# Side-chain recognition in a nanobody designed against a Luteitalea protein

The target was the extracellular endo-alpha-(1->5)-L-arabinanase C-terminal domain-containing protein from Luteitalea.

Target sequence: MRQKLSMIAAVLAFAVASLHAADVTGKWTAQVAGRDGQTREQTFTLKADGEKLTGTTSGMQGGADVEIKDGTVKGDDIAFTVVRSFQGQEVKILYKGKVSAGEIKFTSQREGGEPREFTAKRVTS

Starting nanobody (numbered sequentially, like the target): EVQLVESGGGLVQPGGSLRLSCAASGRTVSDYDLAWFRQAPGQEREFVAGIDYSGSLILYADSVRGRFTNSRDNSKNTLYLQMNSLRAEDTAVYYCAAGLDSPGNIFGYPSDMDYWGQGTLVTVSS

In silico complex, binder last:
Amino acid sequence: MRQKLSMIAAVLAFAVASLHAADVTGKWTAQVAGRDGQTREQTFTLKADGEKLTGTTSGMQGGADVEIKDGTVKGDDIAFTVVRSFQGQEVKILYKGKVSAGEIKFTSQREGGEPREFTAKRVTS
Amino acid sequence: EVQLVESGGGLVQPGGSLRLSCAASGRTVSDYDLAWFRQAPGQEREFVAGIDYSGSLILYADSVRGRFTNSRDNSKNTLYLQMNSLRAEDTAVYYCAAGLDSPGNIFGYPSDMDYWGQGTLVTVSS
């Protein structure tokens, strides 16, 4: 009797956890307005491992990709920090995202600044 | 539509000082990052100094750090560049620029700027 109840509870807890975890692992791209009517691509390559999020994002002006820091996944919510270096100076940017099947609704916030919204789409090919 | 007008350029001796001003106007100008760029003859436009819209992030090019001070007065919508210990290599046209914060950018590149002033000439010569 107690063993059957324990197995049912474990199965339900496992199913709830699986349904709550967003599938954020993959490649994502956001298009931002550029100079002269061209768009600029910001990319994210993300990997979820439980509540830990790791990955990279595109560098400034075609520079090398940058590792994200302090990445978390909690349900459909993700957060991470990017540190960008410019002429020997570091700028911290906090990203927060709400993940869905093909889309992440992000905010980016420079330290001391206000959040700025943008949307990334999953790269499927 | 942000409009930017620079002033304060001129001729100065090496070791001297100048203060540049950039009067910014337009709707929501307080939401913009403001920066100084410069261009010498035969050179590409290069970053000098900038202040984000909140005033909390101030960046300098390596070549001017310790000599130039960038400041911003949002009550007057004015960006200032105090240039001390001027050198011949500081000779350039100085441009004020304004840009909105966007993902992955930090207002250090000309491509990140939406609006530009006409420029003010600084000549450092004996």

All structures and binding outcomes described here were computed rather than measured.

## 1. L59I and Y109V

The binder's L59, in CDR2, lay against target Q89 and V91, while Y109, in CDR3, covered target M60, Q61 and F86. Relative to the starting sequence, predicted binding deteriorated. I59 traded V91 for target F86 and Q87, and V109 had no lasting contact. Valine was probably too short to replace the aromatic ring, although L59I may also have contributed.

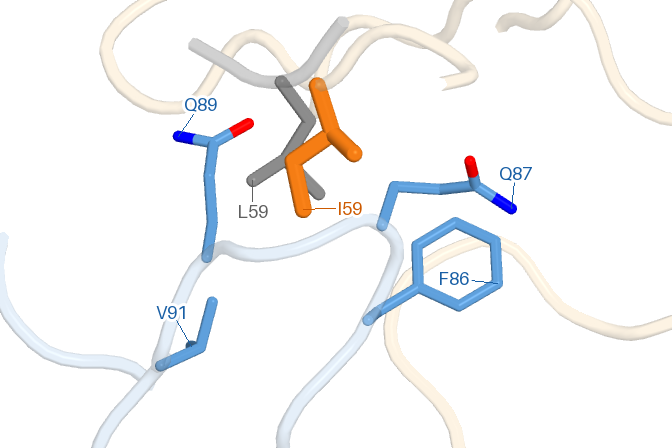
L59I beside target F86, Q87, Q89 and V91, with the old side chain gray, the new one orange and target residues blue. Dashes in these pictures mark polar contacts in a single prediction; a bond that most other predictions lack is treated as absent in the text.

## 2. G104E and S111G

In CDR3, G104 grazed target Q42, M60, R84 and Y95, and S111 formed a hydrogen bond with target Q61. The computed effect of the pair on binding was unfavorable. The variant could not be placed reliably on the target. Glutamate may have crowded a space suited to glycine, but the two effects could not be separated.

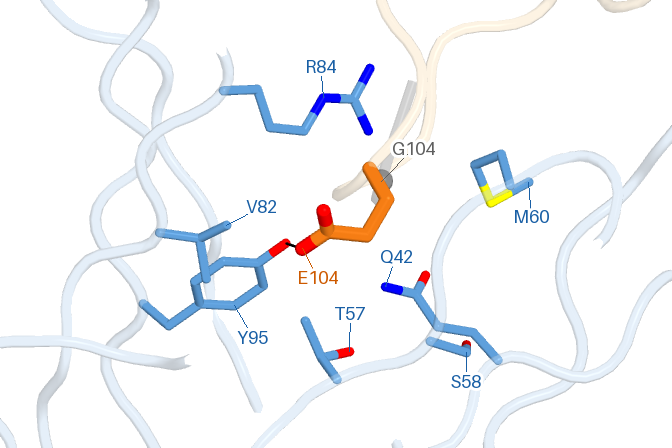
G104E among target Q42, M60, R84 and Y95.

## 3. S54A and S56A

The CDR2 residue S54 brushed target G112 and G113, and S56 rested against target G112. Predicted affinity stayed about the same, and the parent sequence was retained. Both alanines reproduced the serine contacts, suggesting that neither hydroxyl mattered much beside this target loop.

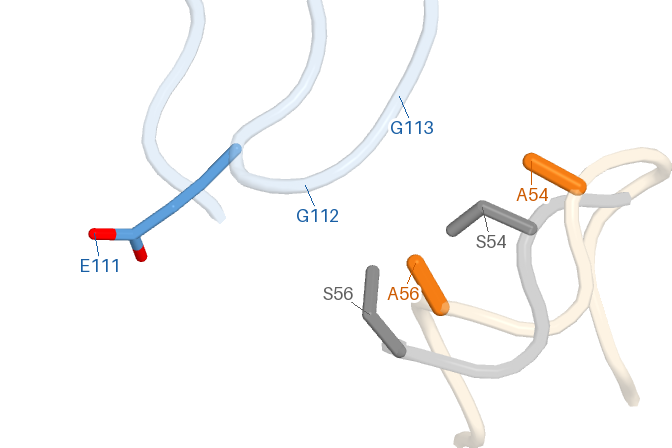
S54A and S56A beside target E111, G112 and G113.

## 4. Y53M and I58V

In CDR2, Y53 lay against target E114 and R116 and hydrogen-bonded to the E114 backbone, while I58 only skimmed target Q89. Modelled binding persisted essentially unchanged, and neither substitution was kept. M53 preserved the packing without the hydrogen bond, V58 remained peripheral, and binder S102 and M113 gained hydrogen bonds elsewhere. The tyrosine hydroxyl appeared dispensable.

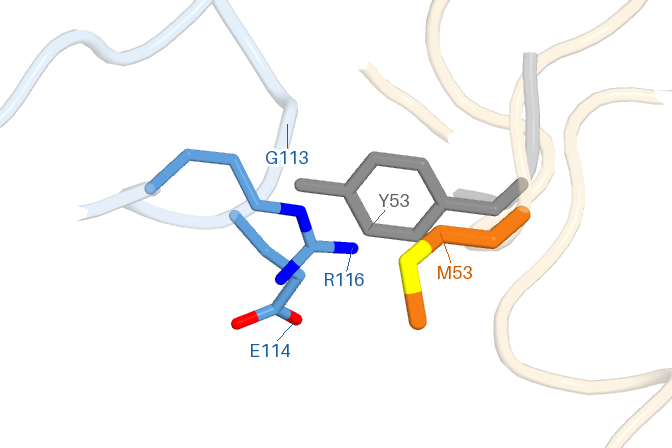
Y53M beside target G113, E114 and R116.

## 5. Y53S and S54Y

This variant exchanged Y53, the partner of target E114 and R116, with S54, at the edge of target G112 and G113. The predicted effect was roughly neutral, so the parent sequence stood. S53 made no persistent contact, but Y54 reached E114 and binder P103 met R116. These neighbors may have compensated for the missing ring.

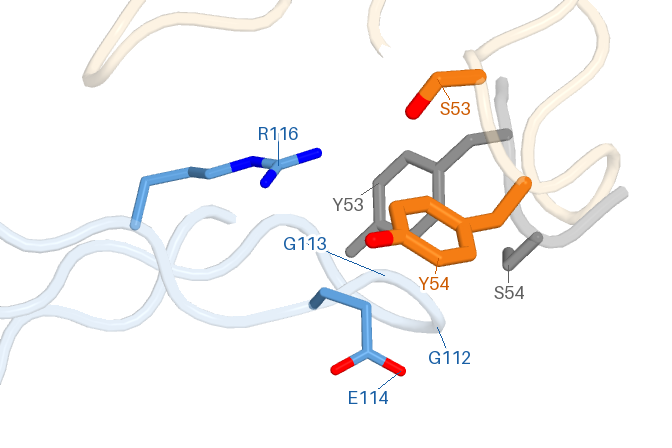
Y53S and S54Y near target G112, G113, E114 and R116.

## 6. S102G and I106S

In CDR3, S102 hydrogen-bonded to target R40, and I106 nestled against target M60, F86 and V91. Predicted affinity fell sharply. No dependable model of the complex emerged. A small polar serine would cover that hydrophobic patch poorly, and glycine would remove a hydroxyl and loosen the loop, so either substitution could have been costly.

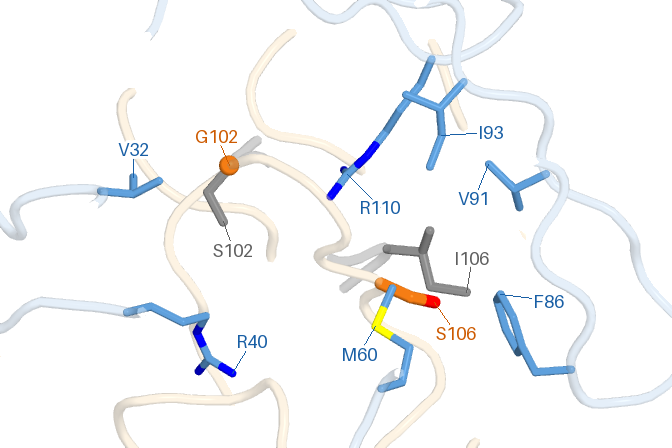
S102G and I106S with target R40, M60, F86, V91 and R110.

## 7. D101K and Y109H

The CDR3 residue D101 formed salt bridges with target R110 and R116, while Y109 covered target M60, Q61 and F86. Against the parent sequence, computed binding deteriorated severely. The binding orientation became uncertain. Lysine would bring a positive charge to the arginines, and histidine would offer a smaller, more polar ring. Both were plausible liabilities.

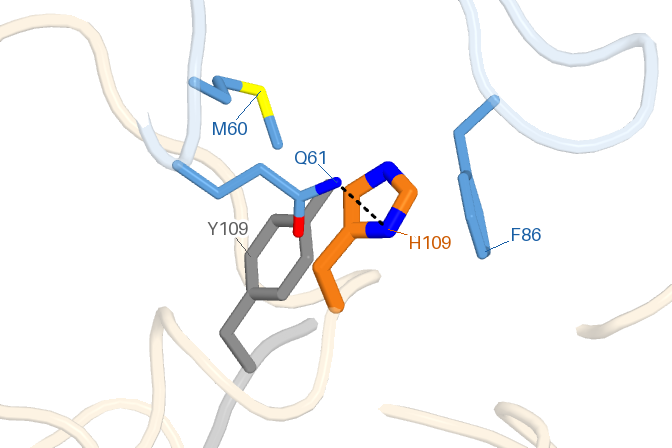
Y109H beside target M60, Q61 and F86.

## 8. P103G and G108F

In CDR3, P103 contacted target V32 and F118 and made a backbone hydrogen bond to target R40, whereas G108 grazed target F86. The pair was predicted to be about neutral and was not adopted. The binder shifted: G103 hydrogen-bonded through its backbone to target S108, F108 leaned on F86, and binder D62 lost target Q87. The added aromatic contact may have offset the loss of proline's packing.

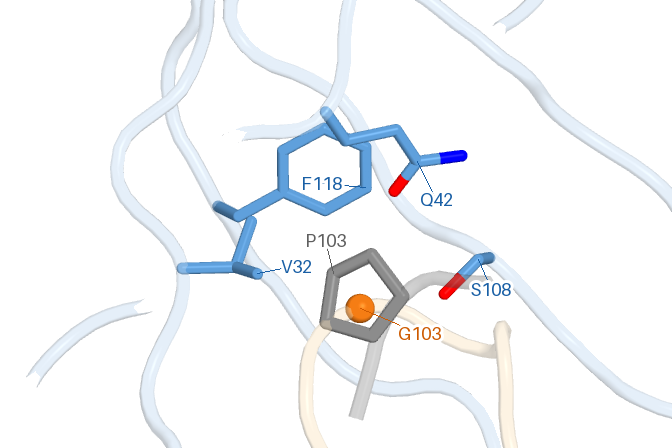
P103G near target V32, Q42, S108 and F118.

## 9. I106G and G108V

Here I106, seated against target M60, F86 and V91, was changed together with G108, at the margin of F86. Predicted affinity went down. G106 only brushed target M60 and R110. V108 reached F86, but binder Y109 lost it. New backbone hydrogen bonds from binder G104 apparently could not make up for the missing hydrophobic side chain.

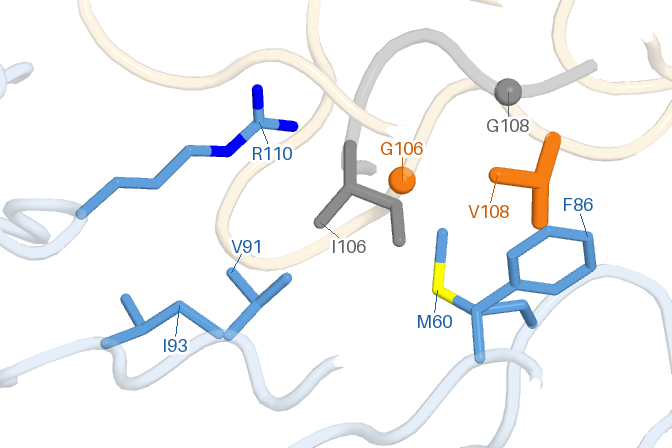
I106G and G108V near target M60, F86, V91, I93 and R110.

## 10. L59P and Y109E

The substitutions replaced L59, which touched target Q89 and V91, and Y109, which touched target M60, Q61 and F86. Modelled binding deteriorated greatly. The complex had no trustworthy arrangement. Proline could have distorted the binder's strand, and glutamate would put a charge against a largely nonpolar surface.

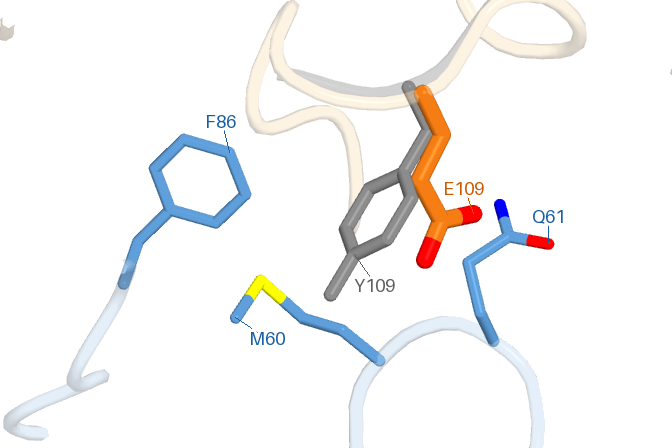
Y109E laid onto the earlier design's pose, beside target M60, Q61 and F86.

## 11. Y53W and P103I

Y53 had engaged target E114 and R116, and P103 had contacted target V32, F118 and R40. The computed effect on binding was favorable, and this variant became the parent sequence.

W53 kept the packing against E114 and R116 without the hydrogen bond. I103 spread across target R40, E41, Q42 and F118, and its backbone hydrogen-bonded to target Y95. Binder S56, L100 and S102 gained hydrogen bonds, although D101 lost its salt bridge to R116. Isoleucine offers both a branched nonpolar surface and the backbone NH that proline lacks, which may have improved the fit, but tryptophan's share was not isolated.

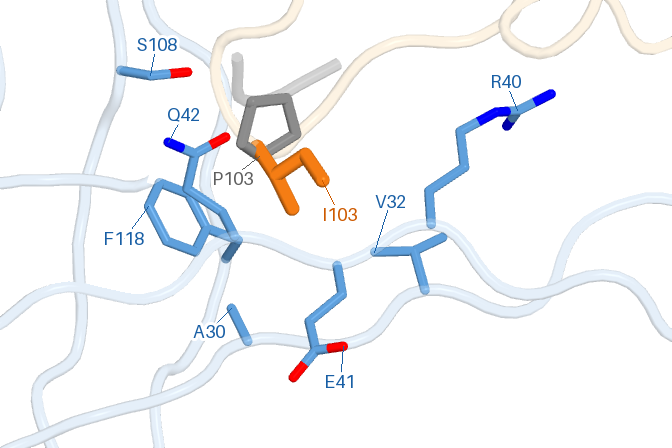
P103I among target V32, R40, E41, Q42 and F118.

## 12. W53V and Y109R

In the new parent sequence, W53 lay along target E114 and R116, and Y109 still covered target M60, Q61 and F86. Predicted affinity dropped steeply. V53 scarcely reached R116, R109 retained only Q61, and binder S111 lost its hydrogen bond to Q61. Since position 53 had tolerated other residues, the lost contact with M60 and F86 was a likely contributor, though the earlier 53 variants had kept some cover of E114.

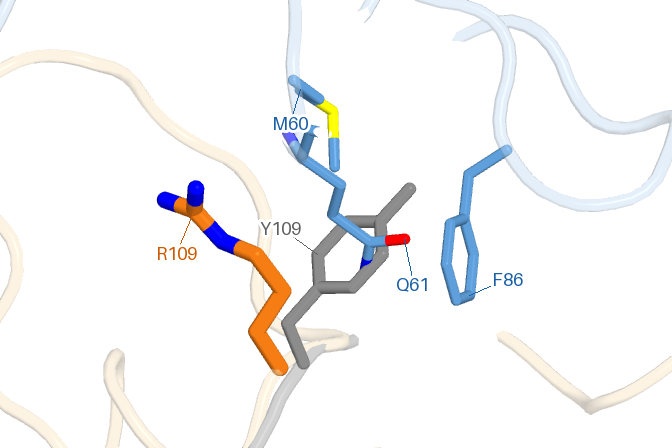
Y109R beside target M60, Q61 and F86.

## 13. D33S and G108S

D33, in CDR1, formed a salt bridge with target R110, and G108 skimmed target F86. Relative to the parent sequence, predicted binding deteriorated markedly. S33 had no stable partner, while S108 touched F86. Binder D52 picked up a salt bridge to R110, but F107 lost that arginine and S56 lost its hydrogen bonds to the target's G112–G113 backbone. Because position 108 had accepted phenylalanine in another pairing, the missing carboxylate seemed the likelier cause.

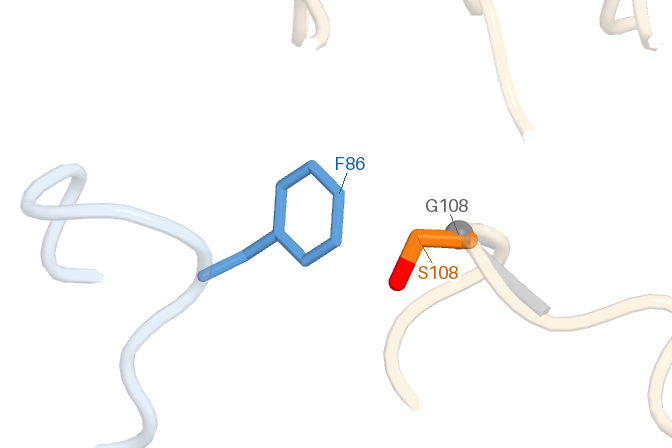
G108S beside target F86.

## 14. S111D and D112N

In CDR3, S111 hydrogen-bonded to target Q61, and D112 made a backbone hydrogen bond to target R40. The pair was predicted to favor binding and was carried into the parent sequence. D111 gave up Q61 and joined N112 in backbone hydrogen bonding to R40. Binder D114 gained a hydrogen bond to the backbone of target R35, while L100 lost its bond to R40. Moving the negative charge may have reseated this stretch of the loop, since neither new side chain had an evident partner.

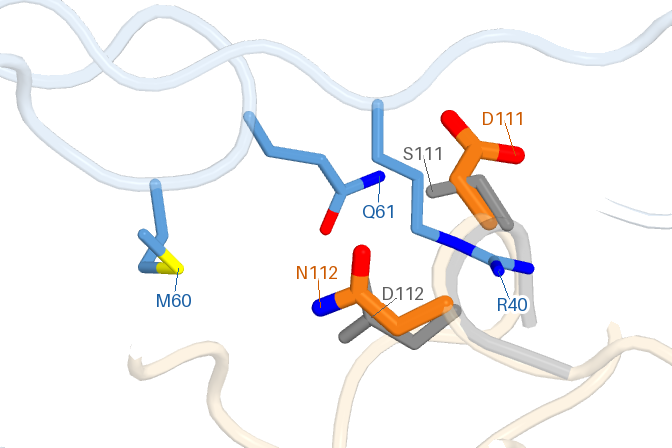
S111D and D112N near target R40, M60 and Q61.

## 15. L100K and I106L

The CDR3 residue L100 lightly touched target R40 and R116, and I106 by now contacted target M60, R84, F86 and V91. Predicted affinity remained about level, and the parent sequence was kept. K100 lay against R116, and L106 held its predecessor's contacts except F86. Binder E1 gained a salt bridge to target R35. Leucine seemed to supply enough hydrophobic bulk.

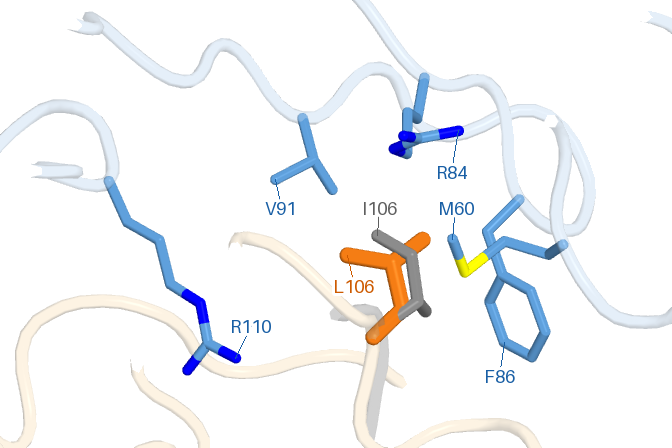
I106L among target M60, R84, F86, V91 and R110.

## 16. T28N and I106L

T28, in CDR1, had no regular contact with the target, while I106 sat against target M60, R84, F86 and V91. Computed binding was essentially unchanged, and neither substitution was adopted. N28 stayed clear of the interface, and L106 again lost only F86. With so remote a partner substitution, this variant strengthened the inference that leucine could stand in for isoleucine.

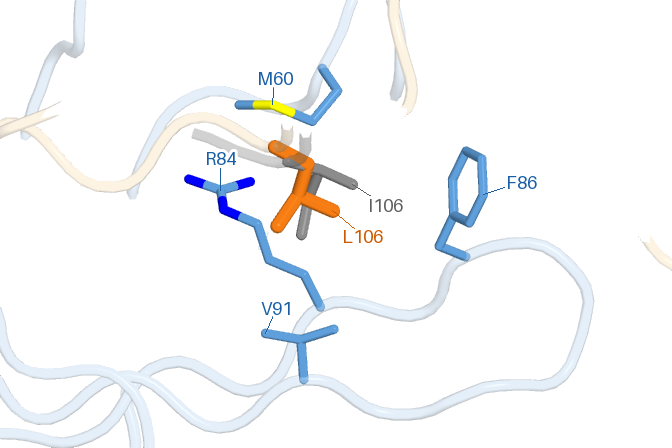
I106L beside target M60, R84, F86 and V91.

## 17. S56H and D111H

S56 rested against target G112 and hydrogen-bonded to the G113 backbone, while D111 bound target R40 through its own backbone. The predicted effect was about neutral, leaving the parent sequence in place. H56 stayed against G112 and moved its hydrogen bond to that residue's backbone. H111 preserved the bond to R40, suggesting that a negative charge at 111 was not essential.

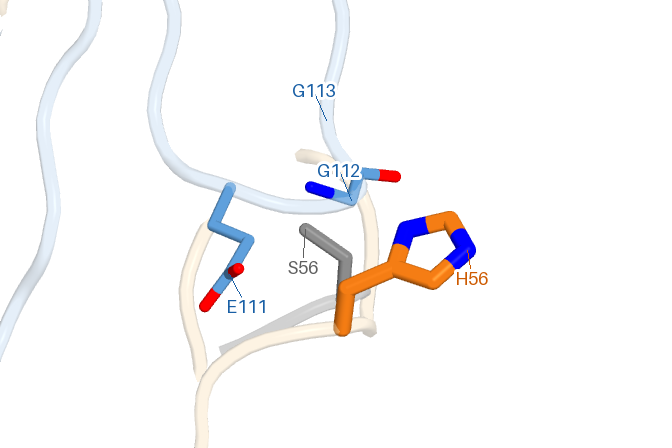
S56H beside target E111, G112 and G113.

## The resulting design and the target's preferences

The best design was variant 14, which carried Y53W, P103I, S111D and D112N. Its interface was modelled with confidence, and its predicted binding was far better than that of the starting nanobody.

Final sequence: EVQLVESGGGLVQPGGSLRLSCAASGRTVSDYDLAWFRQAPGQEREFVAGIDWSGSLILYADSVRGRFTNSRDNSKNTLYLQMNSLRAEDTAVYYCAAGLDSIGNIFGYPDNMDYWGQGTLVTVSS

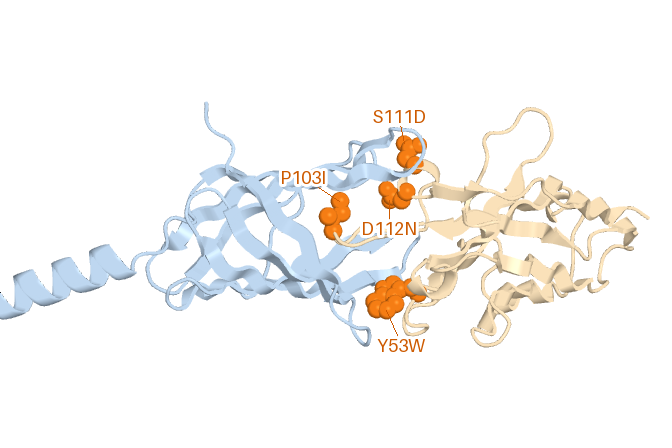
The whole final complex, with the target pale blue, the binder pale orange and side chains that differ from the start as orange spheres.

Because substitutions came in pairs, the preferences at single positions remained inferences. The predictions favored hydrophobic cover of the target's M60, F86 and V91, supplied by isoleucine or leucine at binder position 106 and tyrosine at 109, with L59 alongside. They also favored acidic residues around target R110, which formed salt bridges with binder D33, D52 and D101 in the final model.

The predicted gains came with two pairs. One placed isoleucine at 103, against target V32, R40–Q42 and F118, and tryptophan at 53, against target E114 and R116. The other, D111 with N112, accompanied backbone hydrogen bonding from binder residues 111–113 to target R40, with binder D114 forming a salt bridge to the same arginine. Binder positions 28, 54, 56, 58 and 100 tolerated the substitutions tried.

The predictions argued against glycine or serine at binder position 106, replacing Y109, and removing or reversing the negative charge at 33 or 101. Proline at 59, and glutamate at 104 combined with glycine at 111, also appeared only in variants predicted to bind less well.